Client: A loop phenylalanine stands out at this site on 2-dehydro-3-deoxy-phosphogluconate aldolase from Treponema, and I have a helical minibinder facing it.

The target: MFETTAEKMAQVGVIPVITVKDVDSTLETAAKAIEKGIGAVEITFRTNDGNPGYRMIAETIKKVRENFPGLMVGAGTVINAELAEMAKDAGAEFIVSPGLNPSTVEWCIDNKMPVFPGVATPSEVELALSYGLTHLKFFPAEALGGIKMLKALSGPFPQIKFMPTGGINEENYVAYRELKNVFCVGGSWVLN

The starting binder: SKYEHYTKEERKEMIERLEETIEQLEATVERFENDGNAKKHRNVIKAIKRAIKALRKRIEELR

A model of the two together, with the target as the first chain:
């Protein structure tokens, strides 16, 4: 399910994760992604005690879409269905969550919104499979054993491709991308 | 080379997509510069102009 969006993400290969400060600084960062030849970004709903607020993050997604129509924009840190709806209304083209919340995943499926939930364990992978999902975020990648863990997961789950995120940087991202069960990587280092 | 394994037809399609992106970016710069807010958006405009320059260089590498 959602293989077409996952293939577009795989063509991008390395997806920058952007924390919003304000609209203009996010537009600058999106332009930097385009400068580097990067065709997609993930704008997170991460907030620090309501700053920035969720409505401003949604407005930022909308503004990036309006000013850079060729850039694929996903929403990250989407931890519930309410945020998934806000992201969809803002024009997000895919949803990324740090974990697997069934209500969020079900909402995304029901609303034809591509979703890539985060998993850390075989049980979470099995739950994602029960929804028909074959492309999953692996988070937090380095803390969970990184490449060694991803290789171990390939045996019982040959049908799954992962997007590792967390602790990935300029020094290790190539090794992750070389794995047969990795379709792209995510991280904040890309545009720094 | 980075583009060595692409066919001539593939490289032509890549160039066309880059040219379309540059046109969109140029239109965005024009809107920011012409609507009276150019000073407010100075850093965004500068970042977009750098992106345009990088994309033009990439087109030359693909030819």
């Amino acid at each position: 399910m959602f293989e077409t969006t996952a293939e577009k993400m795989a063509q991008v290969g390395v997806i920058p994760v952007i924390t919003v400060k304000d609209v203009d600084s996010t537009l600058e960062t999106a332009a930097k992604a385009i400068e580097k030849g990067i065709g997609a970004v993930e704008i997170t709903f991460r907030t620090n005690d309501g700053n920035p607020g969720y409505r401003m993050i949604a407005e930022t997604i909308k503004k990036v879409r309006e000013n850079f129509p060729g850039l694929m924009v996903g929403a990250g840190t989407v931890i519930n269905a309410e945020l998934a709806e806000m992201a969809k209304d803002a024009g997000a083209e895919f949803i990324v969550s740090p974990g697997l919340n069934p209500s969020t995943v079900e909402w995304c499926i029901d609303n034809k919104m591509p979703v890539f939930p985060g998993v850390a364990t075989p049980s979470e992978v099995e739950l994602a499979l029960s929804y028909g999902l074959t492309h999953l975020k692996f988070f937090p990648a380095e803390a969970l054993g990184g490449i060694k863990m991803l290789k171990a997961l390939s045996g019982p789950f040959p049908q799954i491709k992962f997007m590792p995120t967390g602790g990935i940087n300029e020094e290790n991202y190539v090794a992750y991308r070389e794995l047969k069960n990795v379709f792209c990587v995510g991280g904040s280092w890309v545009l720094n | 080379s980075k583009y060595e394994h692409y066919t001539k037809e593939e490289r032509k399609e890549m160039i066309e997509r880059l040219e379309e992106t540059i046109e969109q970016l140029e239109a965005t710069v024009e809107r920011f510069e012409n609507d009276g807010n150019a000073k407010k958006h100075r850093n965004v405009i500068k970042a977009i102009k750098r992106a345009i320059k990088a994309l033009r260089k990439r087109i030359e590498e693909l030819r």

Consultant: That is the target's Phe68, which forms a hydrophobic patch with Ile34, near the acidic Asp24, Glu28 and Glue35. Every structure and binding effect here is a computational prediction, with nothing measured. Each mutant changes the reference, meaning the best binder so far, and is compared with it.

Client: Evaluate F32Y with A51L: better, worse or equivalent?

Consultant: Phe32, in the binder's first helix, rests on target Asn67; Ala51, in its second, meets target Ile34 and Glu35. The prediction is far worse, with no reliable binding pose. Leucine may be too large for alanine's space, though either change could be responsible.

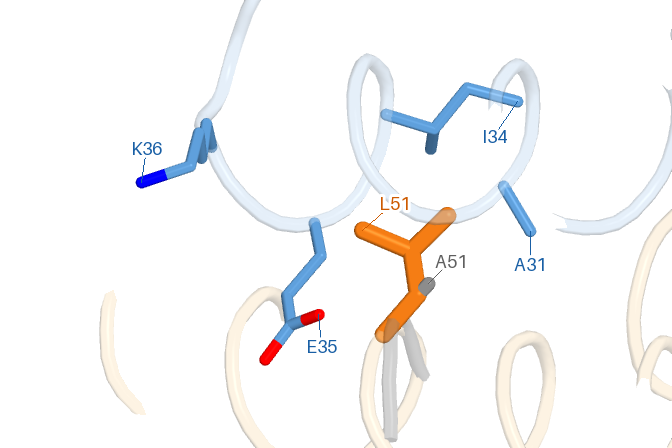
A51L overlaid on the reference pose near target Ile34 and Glu35, with the old side chain gray, the new orange and target residues blue. Each close-up shows one of several predicted models, with close polar atoms joined by dashes; some don't hold up in repeat predictions, and the text doesn't count them.

Client: Which way does binding move with Q24L, V44I, I48T and R58I?

Consultant: Gln24 touches target Pro69, Val44 covers target Asp24, Leu27 and Glu28, Ile48 meets target Phe68, and Arg58 hydrogen-bonds to target Glu35's backbone. Predicted binding drops steeply, and the pose becomes uncertain. Isoleucine cannot make arginine's hydrogen bond, and polar threonine may suit Phe68 poorly.

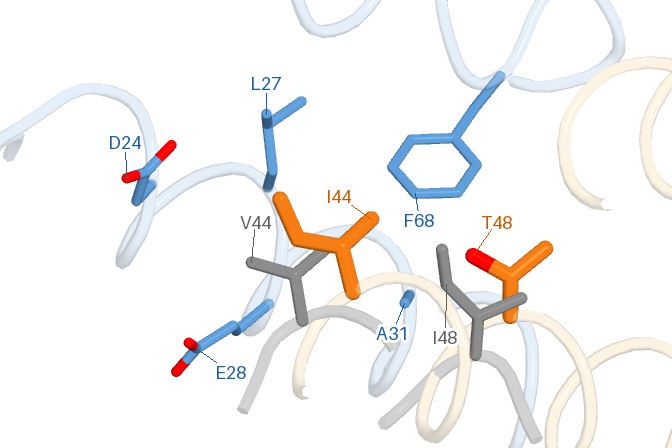
V44I and I48T beside target Asp24, Leu27, Glu28 and Phe68.

Client: True or false: F32Y with R50E changes binding very little.

Consultant: Phe32 lies against target Asn67, while Arg50 only grazes target Glu35. False; modelled binding deteriorates greatly, leaving no trustworthy pose. The new glutamate may repel Glu35, or tyrosine's hydroxyl may fit badly.

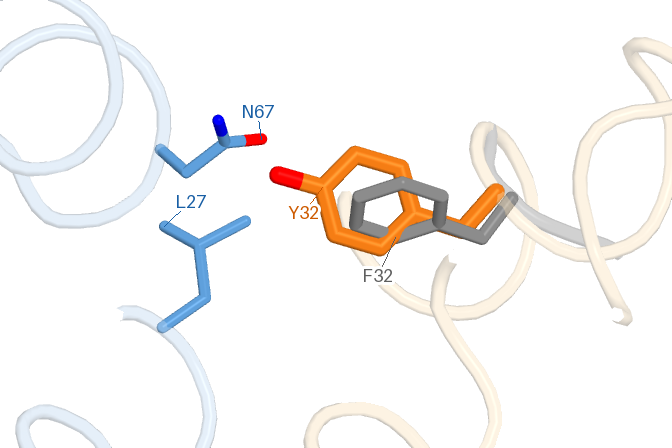
F32Y overlaid on the reference pose near target Leu27 and Asn67.

Client: What is the impact of L25Y with R58Y?

Consultant: Leu25 nestles against target Ile34 and Phe68, and Arg58 bonds to target Glu35's backbone. Predicted binding strength decreases. Tyr25 keeps both contacts, but Tyr58 makes no lasting one, so the lost hydrogen bond is a plausible cause.

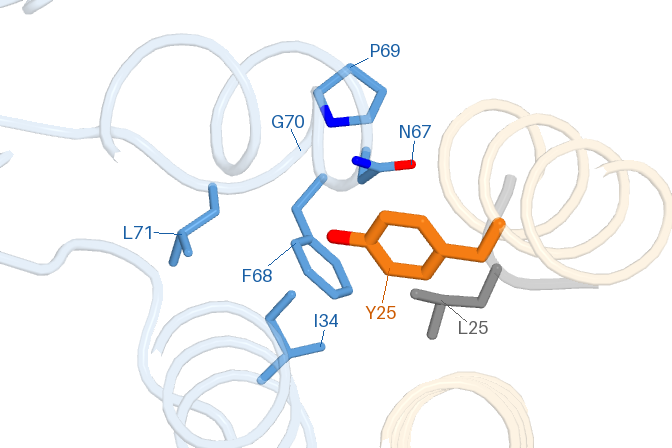
L25Y among target Ile34, Asn67, Phe68 and Pro69.

Client: Is A47S with I48V expected to increase affinity?

Consultant: Ala47 skims target Glu28 and Ala31; Ile48 presses on target Phe68. Yes, a large increase is expected, and this becomes the reference. Ser47 now packs against Glu28, and Val48 retains Phe68. Valine, one carbon smaller but still hydrophobic, may let the helix settle better, though the two changes are not separated.

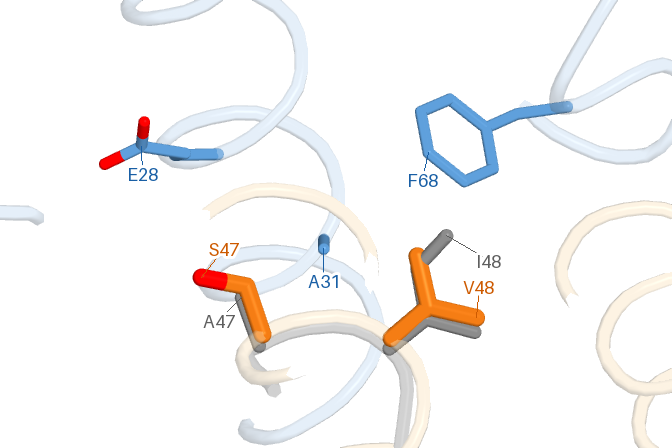
A47S and I48V facing target Glu28, Ala31 and Phe68.

Client: Would R50N with A51L be preferred over that reference?

Consultant: Both positions now contact target Glu35, Arg50 through a salt bridge. No, the reference is predicted to bind far better, and the mutant finds no convincing pose. Asparagine removes the charge pairing, and leucine again may crowd the target helix.

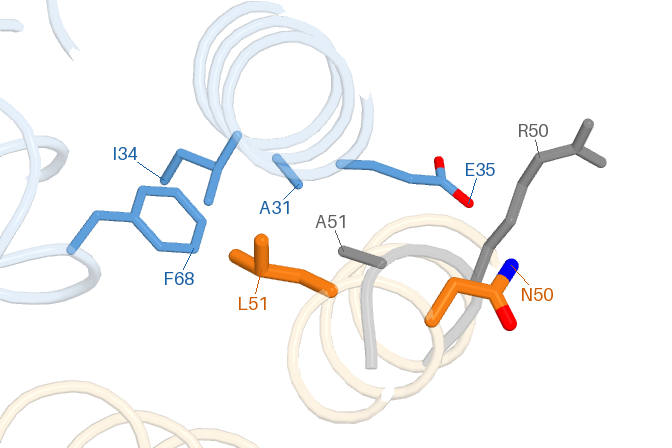
R50N and A51L near target Ala31, Ile34 and Glu35.

Client: How do you rate L25E with R50Y?

Consultant: Leu25 covers target Ile34 and Phe68; Arg50 pairs with target Glu35. The computed binder is much worse and cannot be placed confidently. Burying a charge against hydrophobic residues is probably costly, and tyrosine cannot form the salt bridge.

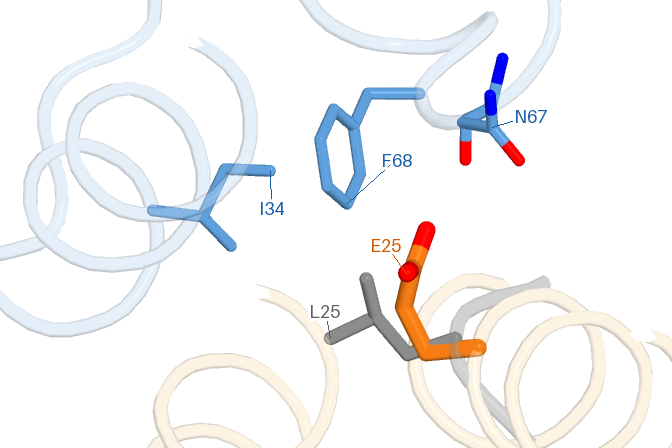
L25E overlaid on the reference pose by target Ile34 and Phe68.

Client: Does binding go up or down with L25Y and R50W?

Consultant: These replace the same hydrophobic contact and salt bridge. Sharply down, in the prediction. Tyr25 reaches only target Ile34, and Trp50 touches target Glu35 without pairing charges. Binder Lys40 gains a salt bridge to target Asp24, but Ser47 and Ala51 lose contacts, suggesting that the larger rings shift the binder.

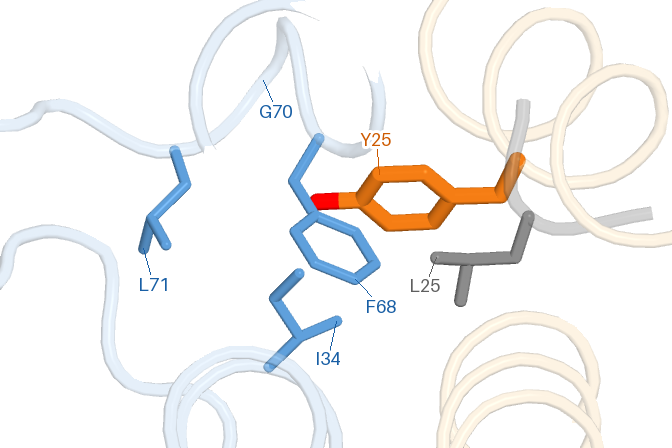
L25Y beside target Ile34, Phe68, Gly70 and Leu71.

Client: True or false: T21Q with K57R makes little difference.

Consultant: Thr21 brushes target Ile34, and Lys57 has no stable target partner. False; predicted binding improves, so both changes are kept. Gln21 and Arg57 engage no more than their predecessors, although binder Ala51 regains Ile34. Glutamine favors helices more than threonine does, which might help; the contacts explain little.

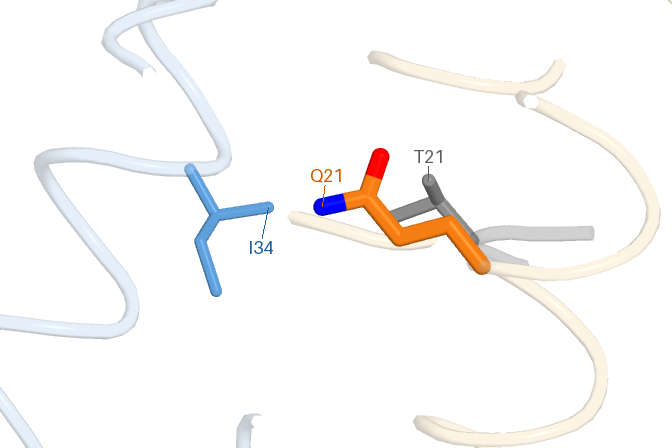
T21Q near target Ile34.

Client: What do L25M and F32W do to binding strength?

Consultant: Leu25 spans target Ile34 and Phe68, and Phe32 leans on target Asn67. Computed strength falls a long way. Met25 keeps only Phe68, Trp32 moves to target Leu27, and binder Thr28 trades its bond to Asn67's backbone for another with that residue. Hydrophobicity alone seems insufficient without the matching shape.

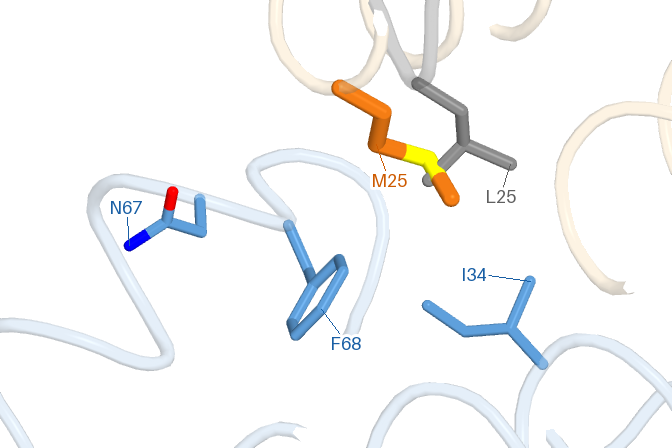
L25M next to target Ile34, Asn67 and Phe68.

Client: Should L25K with R58Y raise affinity?

Consultant: Leu25 fills the target's hydrophobic patch, and Arg58 holds target Glu35's backbone. No; a large decrease is expected, with no dependable pose. Lysine likely suits that patch poorly despite the acids nearby, and arginine's hydrogen bond is removed too.

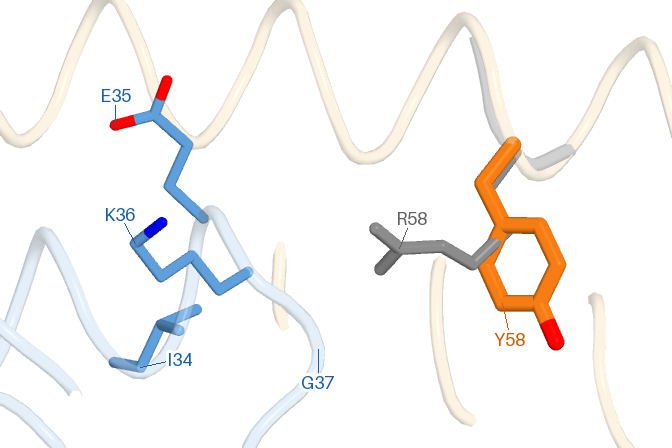
R58Y overlaid on the reference pose near target Glu35, Lys36 and Gly37.

Client: Would you choose F32A with L55I over the reference?

Consultant: Phe32 sits on target Asn67, while Leu55 hardly reaches target Ile34. No, the predictions strongly favor the reference. Ala32 loses steady contact, and Ile55 remains marginal. With tyrosine and tryptophan also appearing in weaker mutants, position 32 may need phenylalanine's particular size and shape.

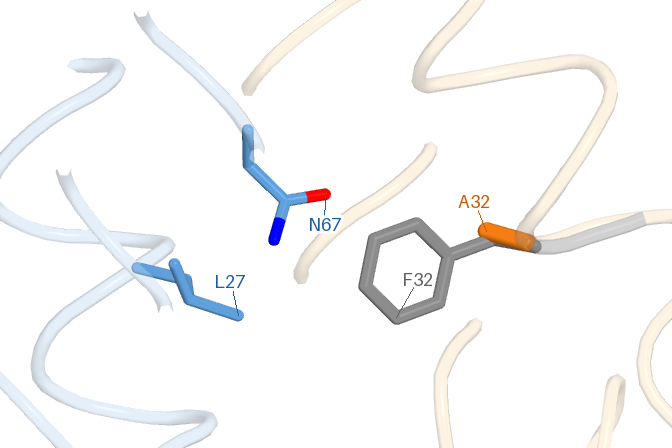
F32A near target Leu27 and Asn67.

Client: Is S47G with L55Y better, worse or equivalent?

Consultant: Ser47 contacts target Glu28, and Leu55 lies at the edge of target Ile34. Far worse, as modelled. Gly47 merely skims target Ala31, while Tyr55 packs onto Ile34. Glycine may loosen the helix, or the added ring may obstruct a close fit.

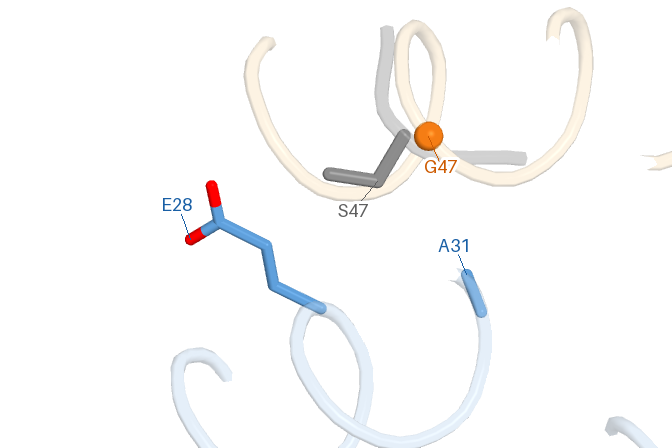
S47G opposite target Glu28 and Ala31.

Client: Which direction for Q24I, S47Y, A51Y and A54R?

Consultant: Gln24 meets target Pro69; the small Ser47, Ala51 and Ala54 line the target helix along Glu28, Ile34 and Glu35. Predicted binding plunges, and no credible pose emerges. Three large side chains probably hold the helices apart, though none is tested alone.

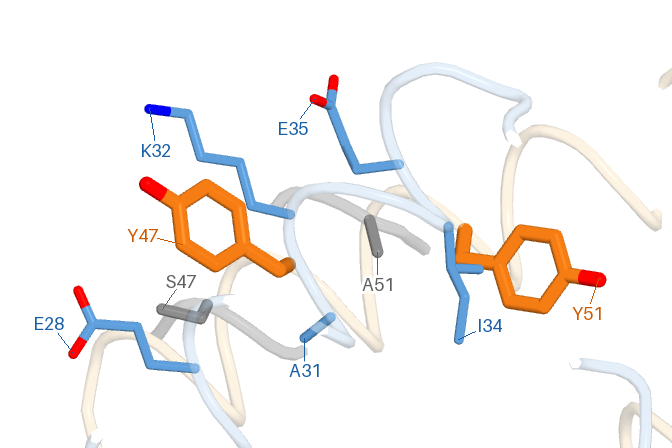
S47Y and A51Y against target Glu28, Ala31, Ile34 and Glu35.

Client: True or false: E4A, N43K, S47A and L55D together leave binding much the same.

Consultant: Glu4, in a binder loop, has no regular target contact. Asn43 and Ser47 touch target Glu28, and Leu55 grazes target Ile34. False; computed binding improves, making this the reference. Lys43 packs on Glu28, Ala4 stays unengaged, and Ala47 and Asp55 make only faint contact. Lysine may complement the acidic surface, though no salt bridge appears. Serine's removal hints that Val48 mattered more in the earlier gain.

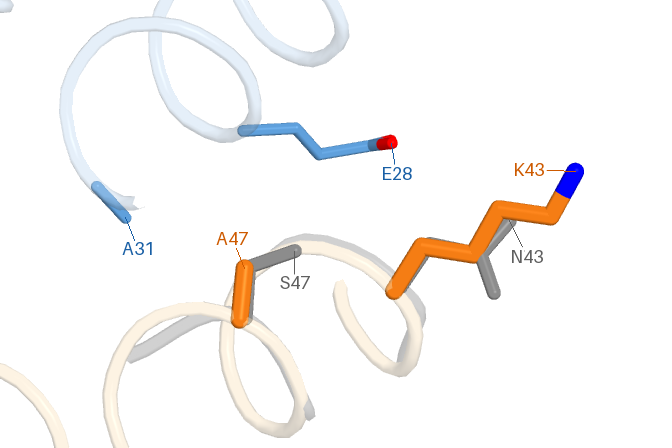
N43K and S47A by target Glu28 and Ala31.

Client: How do Q21M, H41F, K43H and R58N affect binding?

Consultant: Gln21 brushes target Ile34, and Lys43 meets target Glu28. His41 hydrogen-bonds to target Asp24, and Arg58 to target Glu35's backbone. Predicted strength decreases greatly. Phe41 packs on target Asp24 and Leu27, the other three disengage, and binder Leu25 loses target Phe68. The new packing apparently cannot replace the polar contacts.

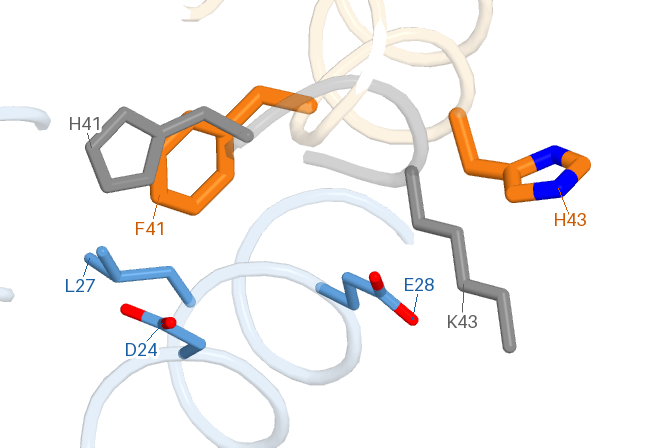
H41F and K43H near target Asp24, Leu27 and Glu28.

Client: Is an affinity gain expected from K46A with R56Q?

Consultant: Neither Lys46 nor Arg56, both in the second helix, consistently touches the target. No; essentially no change is expected, and the reference stays. Their replacements make no steady contact either, so these charges seem dispensable.

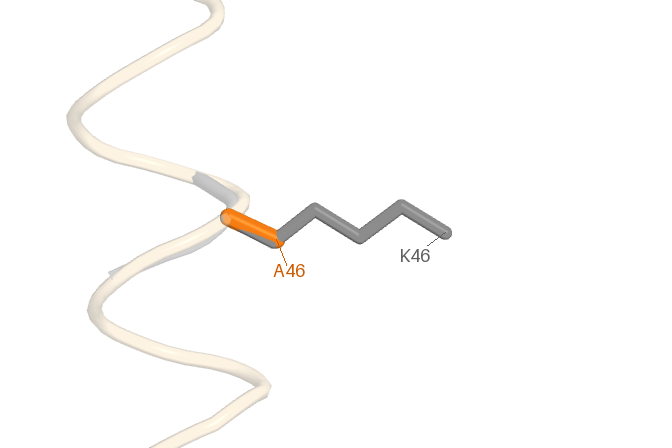
K46A, with no target residue close enough to draw.

Client: Which design comes out best?

Consultant: The one carrying E4A, T21Q, N43K, I48V, L55D and K57R. It is predicted to bind far better than the start, with a confidently modelled interface.

Its sequence: SKYAHYTKEERKEMIERLEEQIEQLEATVERFENDGNAKKHRKVIKAVKRAIKADRRRIEELR

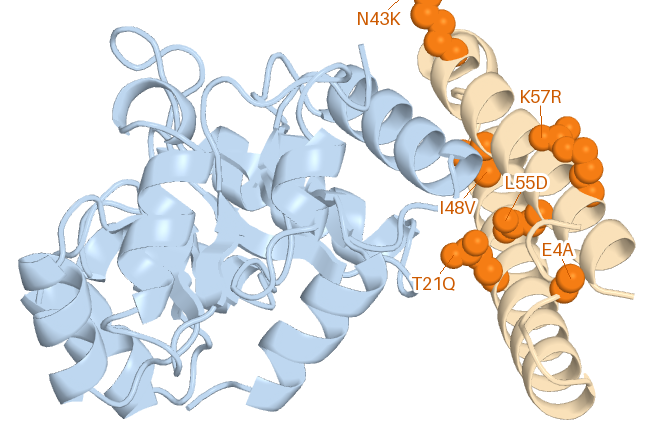
The final complex, target pale blue and binder pale orange, with side chains that differ from the start as orange spheres.

Client: So what does this target want from a binder?

Consultant: Changes always come in groups here, so individual preferences are inferences. The predictions favor compact hydrophobic side chains on target Ile34 and Phe68, supplied by Leu25 and Val48, with Val44 over target Leu27. Along the target's loop, Phe32 packs on Asn67, Thr28 and Arg31 hydrogen-bond to it, and Gln24 meets Pro69.

The target's acidic helix favors hydrogen-bond donors and positive charges: His41 for Asp24, Lys43 for Glu28, and Arg50 and Arg58 for Glu35's side chain and backbone respectively. Between them, the predictions favor small residues at binder positions 47, 51 and 54. They disfavor bulk there, glycine at 47, charges or rings at 25, a resized side chain at 32, and losing either arginine that holds Glu35.